Reading the interface of a minibinder for 8-oxo-dGTP diphosphatase

The target is an 8-oxo-dGTP diphosphatase from Sphingomonadaceae, possibly a single domain of it: MLVVAAALIDTNNAILIQQCPKHKPLAGLWEFPGGKVEAGECCRVALCRELAEELGIRVEPGSLEEFSFVTGVTNDGKPLVLLLYCCRVWRGEVSAMDADALAWVPADQLTNYPLAPLDVPLAERLALLFR

The starting design is a helical minibinder of 94 residues: MSYLERLREALEEFEEGGAEAYERRLREILEEIIDELSDYIDKEEARRKIDFLLDYFFSEEGEEGPPEDEESIEVAQDVFEVAVNHLYAWARLQ

Folding the sequences together gives this model.
């Protein structure tokens, strides 16, 4: 399973995280916005589609900057790859169209939130970038 | 640094020799990058991370199967561009 996510970085260098809704797996945990890459879909296009669906924003694929990745396993033991891109430019206002809450968090404070397990190492790396 | 240009060489090999040529060239480039970064990062850990991704895309037992068309190859390329950026960022933190 291939998953793409974005660290949206605002003009104050705060990073957006969203709280998983109560009706989904990992309810109450926080994560970077994103989702699965669909068959035949490139990663940047998939991420732009997910950001429009979850946050109501428009992002150009070329404005996404490669950052880091983590690997893991799904609940049924299949390989999982999570890509994180940084994004500083978007059109529209960020809103919680699916998540229970949004938070803009300085990078060095991300790990104060109960992050989803695969997002933890990514948050740690973001904190190093902004030191 | 031109790691994106180096990774694009693998895409050019796909255009000439298909998915097998892409994988062969990609593996060569990744090994060169890991070797070049070995003074700054743990070489075995870097290989383990990269091998996970190579197995994900090119193992016949993988859920998606090996990439054969241009769209599937571009997805693999996207992933390896992020992965190489991770390695260089890791090296810079040393």
């Amino acid at each position: 399973m291939l998953v793409v996510a974005a660290a949206l970085i605002d003009t104050n260098n705060a990073i957006l995280i969203q709280q998983c809704p109560k009706h989904k797996p990992l309810a109450g945990l926080w994560e970077f916005p994103g989702g699965k890459v669909e068959a035949g879909e490139c990663c940047r296009v998939a991420l732009c589609r997910e950001l429009a669906e979850e946050l109501g924003i428009r992002v150009e694929p070329g404005s996404l900057e490669e950052f880091s990745f983590v690997t893991g396993v799904t609940n049924d033991g299949k390989p999982l790859v999570l890509l994180l891109y940084c994004c500083r430019v978007w059109r529209g206002e960020v809103s919680a169209m699916d998540a229970d809450a949004l938070a803009w968090v300085p990078a060095d404070q991300l790990t104060n939130y109960p992050l989803a397990p695969l997002d933890v190492p990514l948050a740690e790396r973001l904190a190093l970038l902004f030191r | 640094m031109s790691y994106l240009e180096r990774l694009r060489e693998a895409l050019e090999e796909f255009e000439e020799g298909g998915a097998e040529a892409y994988e062969r060239r990609l593996r060569e480039i990744l090994e060169e990058i890991i070797d070049e970064l070995s003074d700054y990062i743990d070489k075995e850990e870097a290989r383990r991370k990269i091998d996970f991704l190579l197995d994900y895309f090119f193992s016949e037992e993988g859920e998606e199967g090996p990439p054969e068309d241009e769209e599937s190859i571009e997805v693999a390329q996207d992933v390896f561009e992020v992965a190489v950026n991770h390695l260089y960022a890791w090296a810079r933190l040393q």

The binder lays its third and fourth helices across a site made mostly of target strands. Helix 3 covers the target's M1, F69, T71, P79 and V81, while helix 4 runs from the target's C43, over E66 to F69, and out to R125 and L128. All structures and binding outcomes here are computed predictions, with no assay behind them. Each step makes substitutions in the current lead, the best binder so far, and is compared with it.

Step 1. The substitutions are E to P at position 63, a loop residue salt-bridged to target K78, and V to T at position 82, which nestles among target E66, S68, L83 and Y85. The variant is predicted to lose a great deal of affinity. The binder shifts, P63 only grazes target A39, and T82 ends up against target C43. A hydroxyl may suit the valine's partly greasy niche poorly, though the proline could also be responsible.

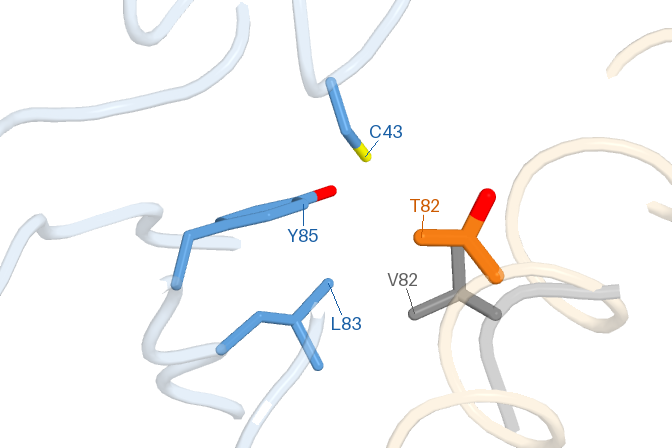
V to T at position 82 near target C43, L83 and Y85, with the old binder overlaid on the new pose (old side chain gray, new orange, target blue). Dashes in these pictures mark polar contacts in a single prediction; some don't hold up in repeat predictions, and the text doesn't count them.

Step 2. Position 83 in helix 4, resting against target F69, goes from A to Y. This likely makes a much looser binder. Y83 still meets target F69, but binder H86 loses that contact and the E63 salt bridge goes. The space seems too tight for a ring.

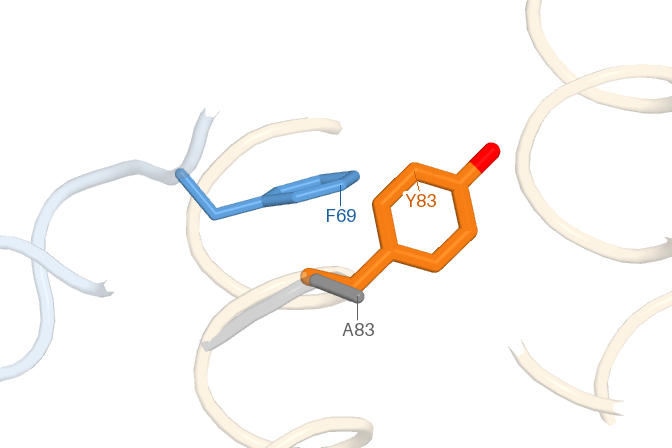
A to Y at position 83, with target F69.

Step 3. This step pairs K to E at position 49, which brushes target F69, with H to S at position 86, which hydrogen-bonds to target S68 and R125 and leans on F69. With both installed, the binder is expected to be about equivalent, so the current lead stays. E49 lies against target F69, while S86 keeps the S68 bond and F69 contact but lets go of R125. The histidine looks dispensable, unless the substitutions offset each other.

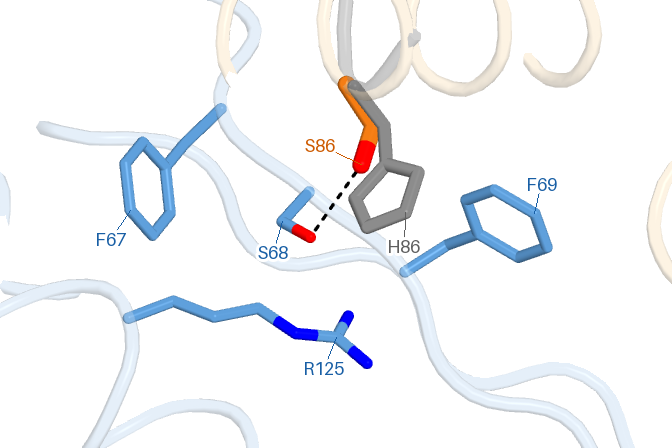
H to S at position 86, with target F67, S68, F69 and R125.

Step 4. Next is Y to T at position 56 in helix 3. The tyrosine lies on target M1, P79 and V81 and hydrogen-bonds to the backbone of target M1 and L2. The substitution severely impairs predicted binding. No reliable placement emerges, plausibly because threonine is too short to cover this hydrophobic patch.

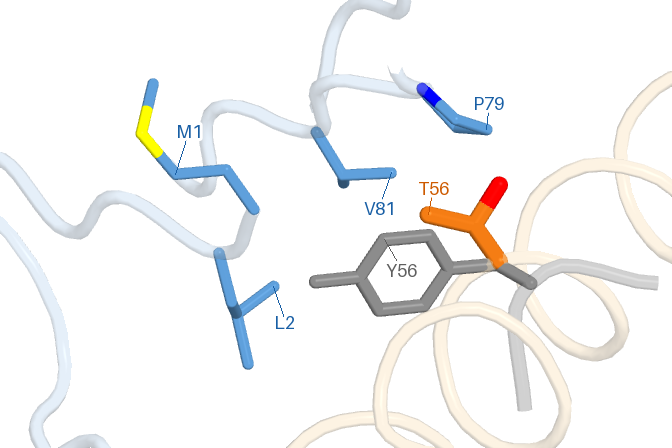
Y to T at position 56, with target M1, L2, P79 and V81.

Step 5. Here Y to I at position 56, on that same patch, comes with L to I at position 93, which touches target L128. The prediction is a far weaker hit than the current lead. I93 keeps its contact, while I56 reaches target P79 and V81 but neither M1 nor L2. That points to position 56, where hydrophobicity alone may not replace a ring's reach, although position 93 could contribute.

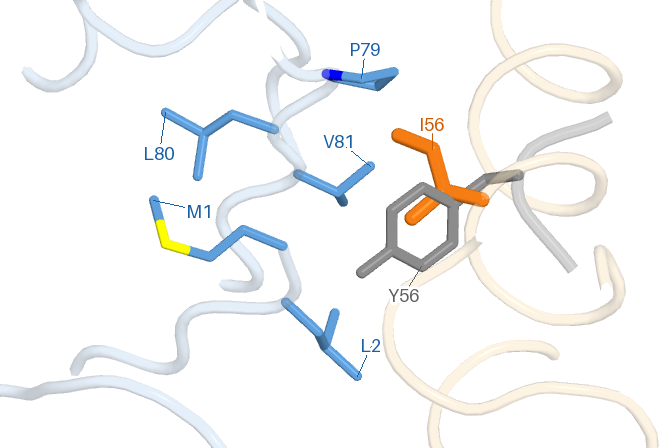
Y to I at position 56, with target M1, L2, P79, L80 and V81.

Step 6. The binder takes M to E at position 1, which has no lasting target contact, and V to E at position 75, which skims target L2, E41, C42 and C43. This variant is computed to lose affinity heavily. E1 stays clear of the target, and E75 presses on target L2. A carboxylate beside a leucine and near target E41 may be costly, but the contacts do not settle the cause.

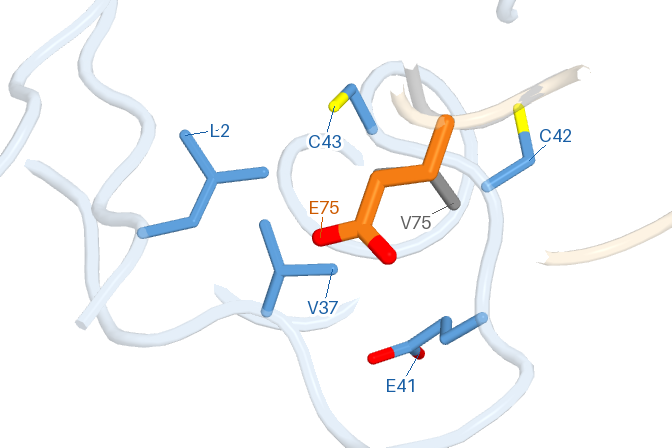
V to E at position 75, with target L2, V37, E41, C42 and C43.

Step 7. Helix 4 gets D to A at position 78, which hydrogen-bonds to the backbone of target C43, and V to A at position 82, in the niche by target L83 and Y85. Together they likely make the binder far looser. A78 has no steady partner, A82 hardly reaches the niche, and binder V79 comes off target L83. A new salt bridge from binder E45 to target R125 apparently cannot repay the lost packing and hydrogen bond.

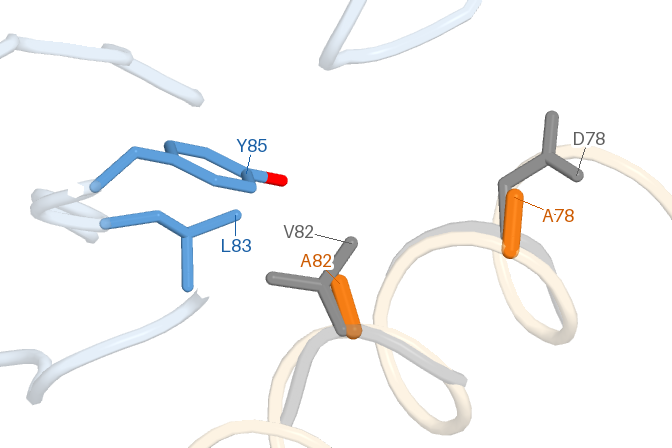
D to A at position 78 and V to A at position 82, with target L83 and Y85 and the old binder overlaid on the new pose.

Step 8. Y to T at position 56, over target M1, P79 and V81, is combined with V to A at position 79, which touches target L2 and L83. The resulting binder is predicted to be greatly inferior. T56 holds only target V81, A79 loses its partners, and the binder slides so that its F57 meets target L2 and C43. Step 4 suggests the threonine is damaging enough by itself, so the alanine's share is unknown.

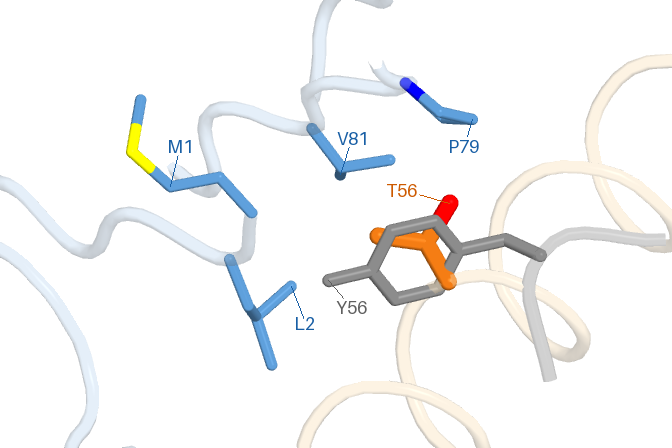
Y to T at position 56, with target M1, L2, P79 and V81.

Step 9. The substitutions are L to Y at position 53, seated on target F69 and V81, and L to F at position 93, beside target L128. They sharply impair modelled binding. The complex has no trustworthy arrangement from which to read contacts. Either ring might be too bulky for a leucine's place.

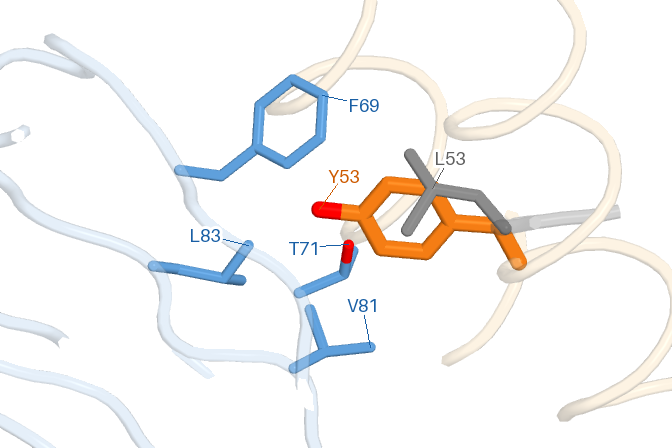
L to Y at position 53, with target F69, T71, V81 and L83.

Step 10. Position 56, with its ring on target M1, P79 and V81 and its hydrogen bonds to the target backbone, goes from Y to F. This gives a stronger predicted hit, and it becomes the current lead. F56 keeps the ring's contacts and also lies against target L2. Considering the threonine and isoleucine variants too, the ring appears to be what matters, and the hydroxyl's bonds may not repay the cost of burying it. Binder E63 loses its salt bridge here, as in step 3, so that pairing seems expendable.

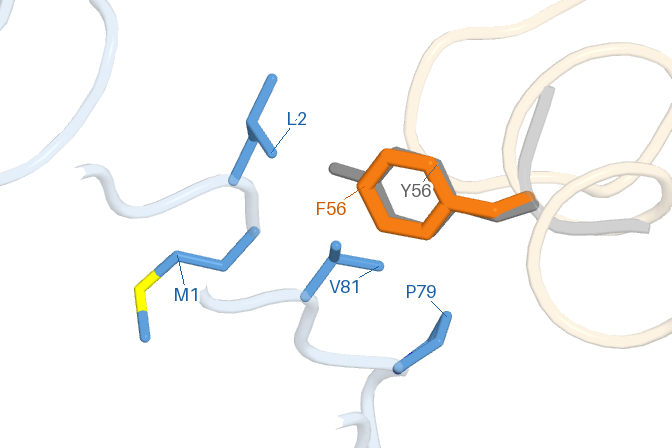
Y to F at position 56, with target M1, L2, P79 and V81.

Step 11. Helix 4 takes D to E at position 78, bonded to the backbone of target C43, and A to V at position 89, which has no regular partner. The variant is expected to gain affinity, and both substitutions join F56 in the current lead. E78 touches target C42 and C43 and hydrogen-bonds to the backbone of C43 and R44. V89 reaches target F67, and binder L93 picks up target L129. Backbone amides at a helix start often welcome a carboxylate, and valine adds hydrophobic contact, so either or both could explain the gain.

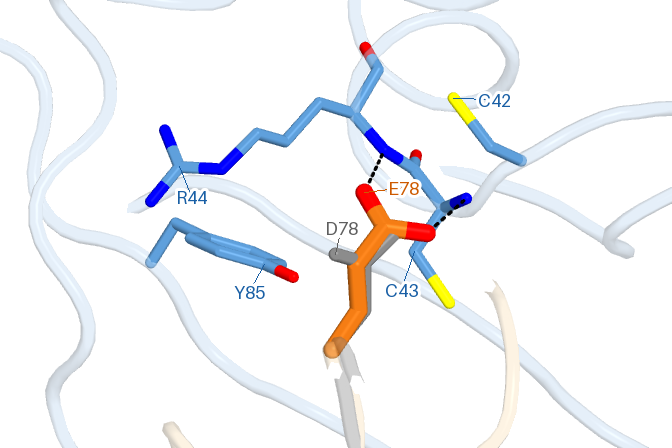
D to E at position 78, with target C42, C43, R44 and Y85.

Step 12. E to D at position 13, in helix 1 and off the interface, accompanies H to A at position 86, whose side chain bonds to target S68 and touches F69 and R125. The binder is likely neither tighter nor looser, and the current lead is kept. D13 makes no steady contact, while A86 still sits on target S68 and F69 without the hydrogen bonds. As in step 3, a small residue seems sufficient here.

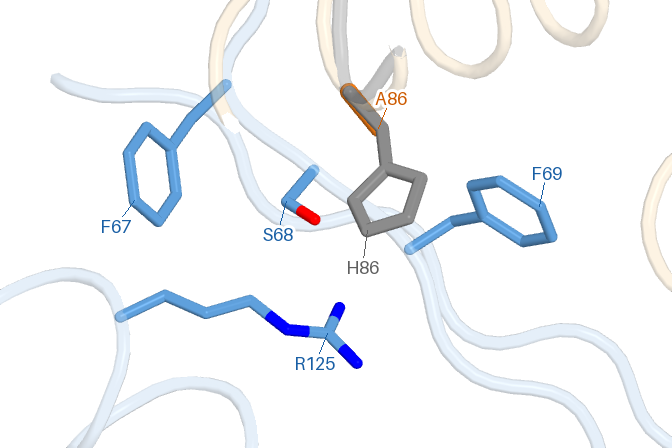
H to A at position 86, with target F67, S68, F69 and R125.

Step 13. This step makes L to K at position 4, lightly touching target E66, and L to Y at position 53, on target F69 and V81. With these in place, the prediction is a far inferior binder. Neither new residue keeps a steady target contact. Since step 9 also carried Y53, a poor fit for tyrosine is the simplest reading, though it is never tested alone.

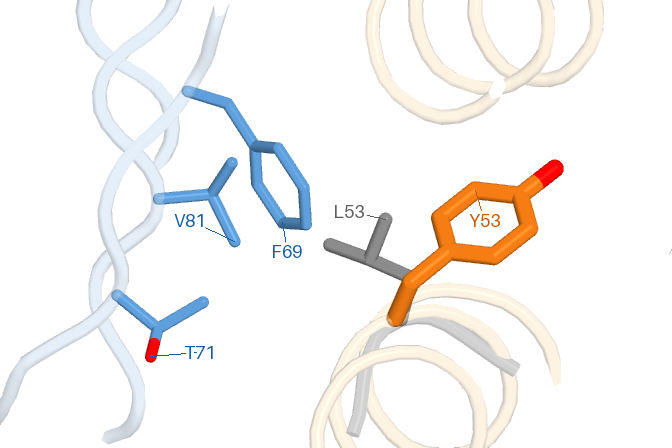
L to Y at position 53, with target F69, T71 and V81.

Step 14. The substitutions are E to Y at position 78, bonded to the backbone of target C43 and R44, and A to V at position 83, against target F69. They badly impair computed binding. Y78 trades its backbone bonds for hydrogen bonds to target E66 and Y85. V83 stays on target F69, but binder F52 leaves target V81 and binder V82 leaves target S68. Extra bulk at either position may disturb how the helices sit.

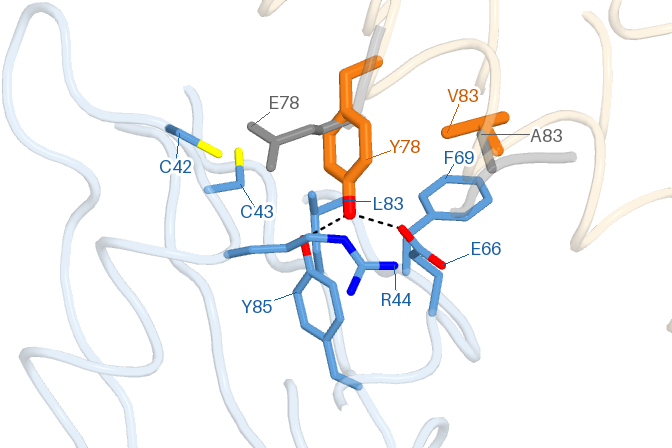
E to Y at position 78 and A to V at position 83, with target C42, C43, R44, E66, F69, L83 and Y85.

Step 15. Position 49 in helix 3, whose positive charge lies near target R125, goes from K to Q. The modelled result is a comparable hit, so the current lead stands. Q49 removes the like-charge pairing and just brushes target F69. Any repulsion was probably minor, consistent with step 3.

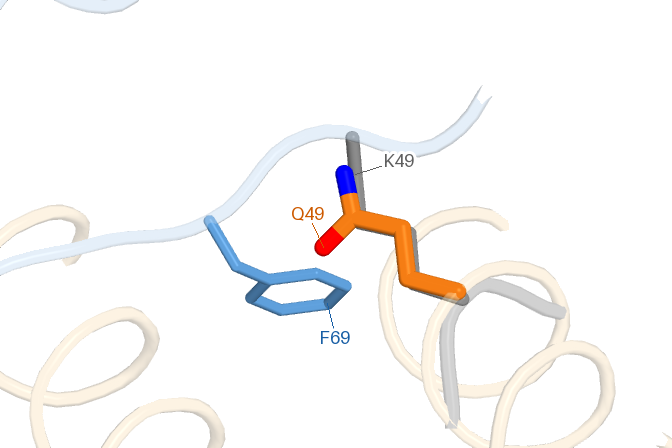
K to Q at position 49, with target F69.

Step 16. E to S at position 78, which holds the target backbone at C43 and R44, comes with A to E at position 83, facing target F69. The variant is predicted to lose much of its affinity. No dependable binding mode is found. Serine may fall short of the backbone, and glutamate would put bulk and charge against an aromatic ring.

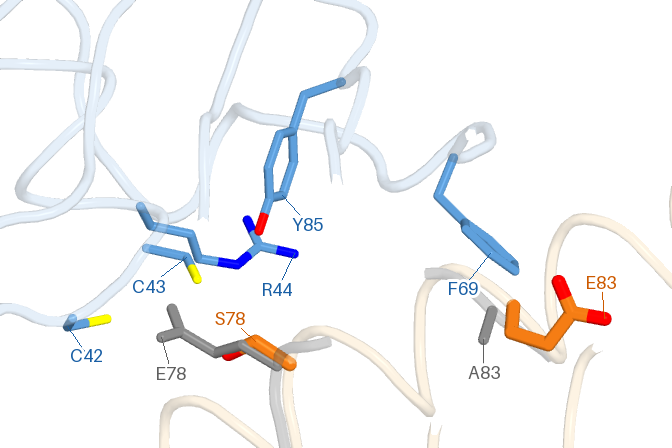
E to S at position 78 and A to E at position 83, with target C42, C43, R44, F69 and Y85.

The best design overall comes from step 11 and carries Y to F at position 56, D to E at position 78 and A to V at position 89. It is predicted to bind far better than the start, with a confidently modelled interface: MSYLERLREALEEFEEGGAEAYERRLREILEEIIDELSDYIDKEEARRKIDFLLDFFFSEEGEEGPPEDEESIEVAQEVFEVAVNHLYVWARLQ

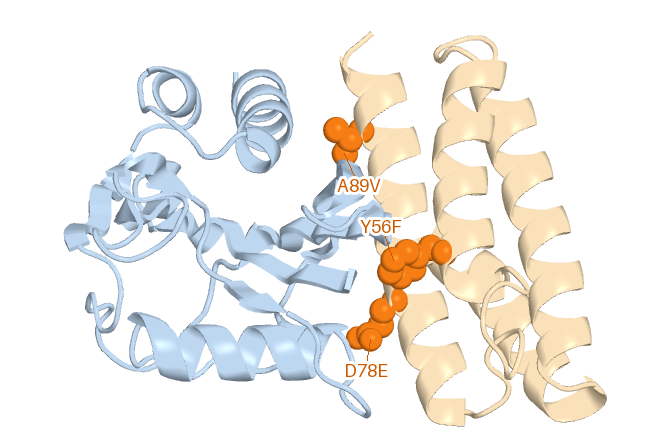
The final complex, with the target pale blue, the binder pale orange and the side chains that differ from the start as orange spheres.

For this target, the predictions favor close hydrophobic coverage of the strands, with an acidic anchor at one edge. On binder helix 3, they favor phenylalanine at 56 over target M1, P79 and V81, alongside the untested F52 and a leucine at 53. On helix 4, they favor valines at 79 and 82 around target L83, and alanine at 83 against target F69. The best design also has glutamate at 78 for the target backbone at C43 and R44 and valine at 89 for target F67, supported only as a pair, with L93 on target L128 and L129. Binder positions 49 and 86 look tolerant, and the salt bridge from 63 looks optional.

The clearest things to avoid are a short, nonaromatic residue at 56 and a large one at 83. Evidence from combined substitutions also argues against tyrosine at 53, charge at 75, a smaller or polar residue at 82, and giving up the carboxylate at 78.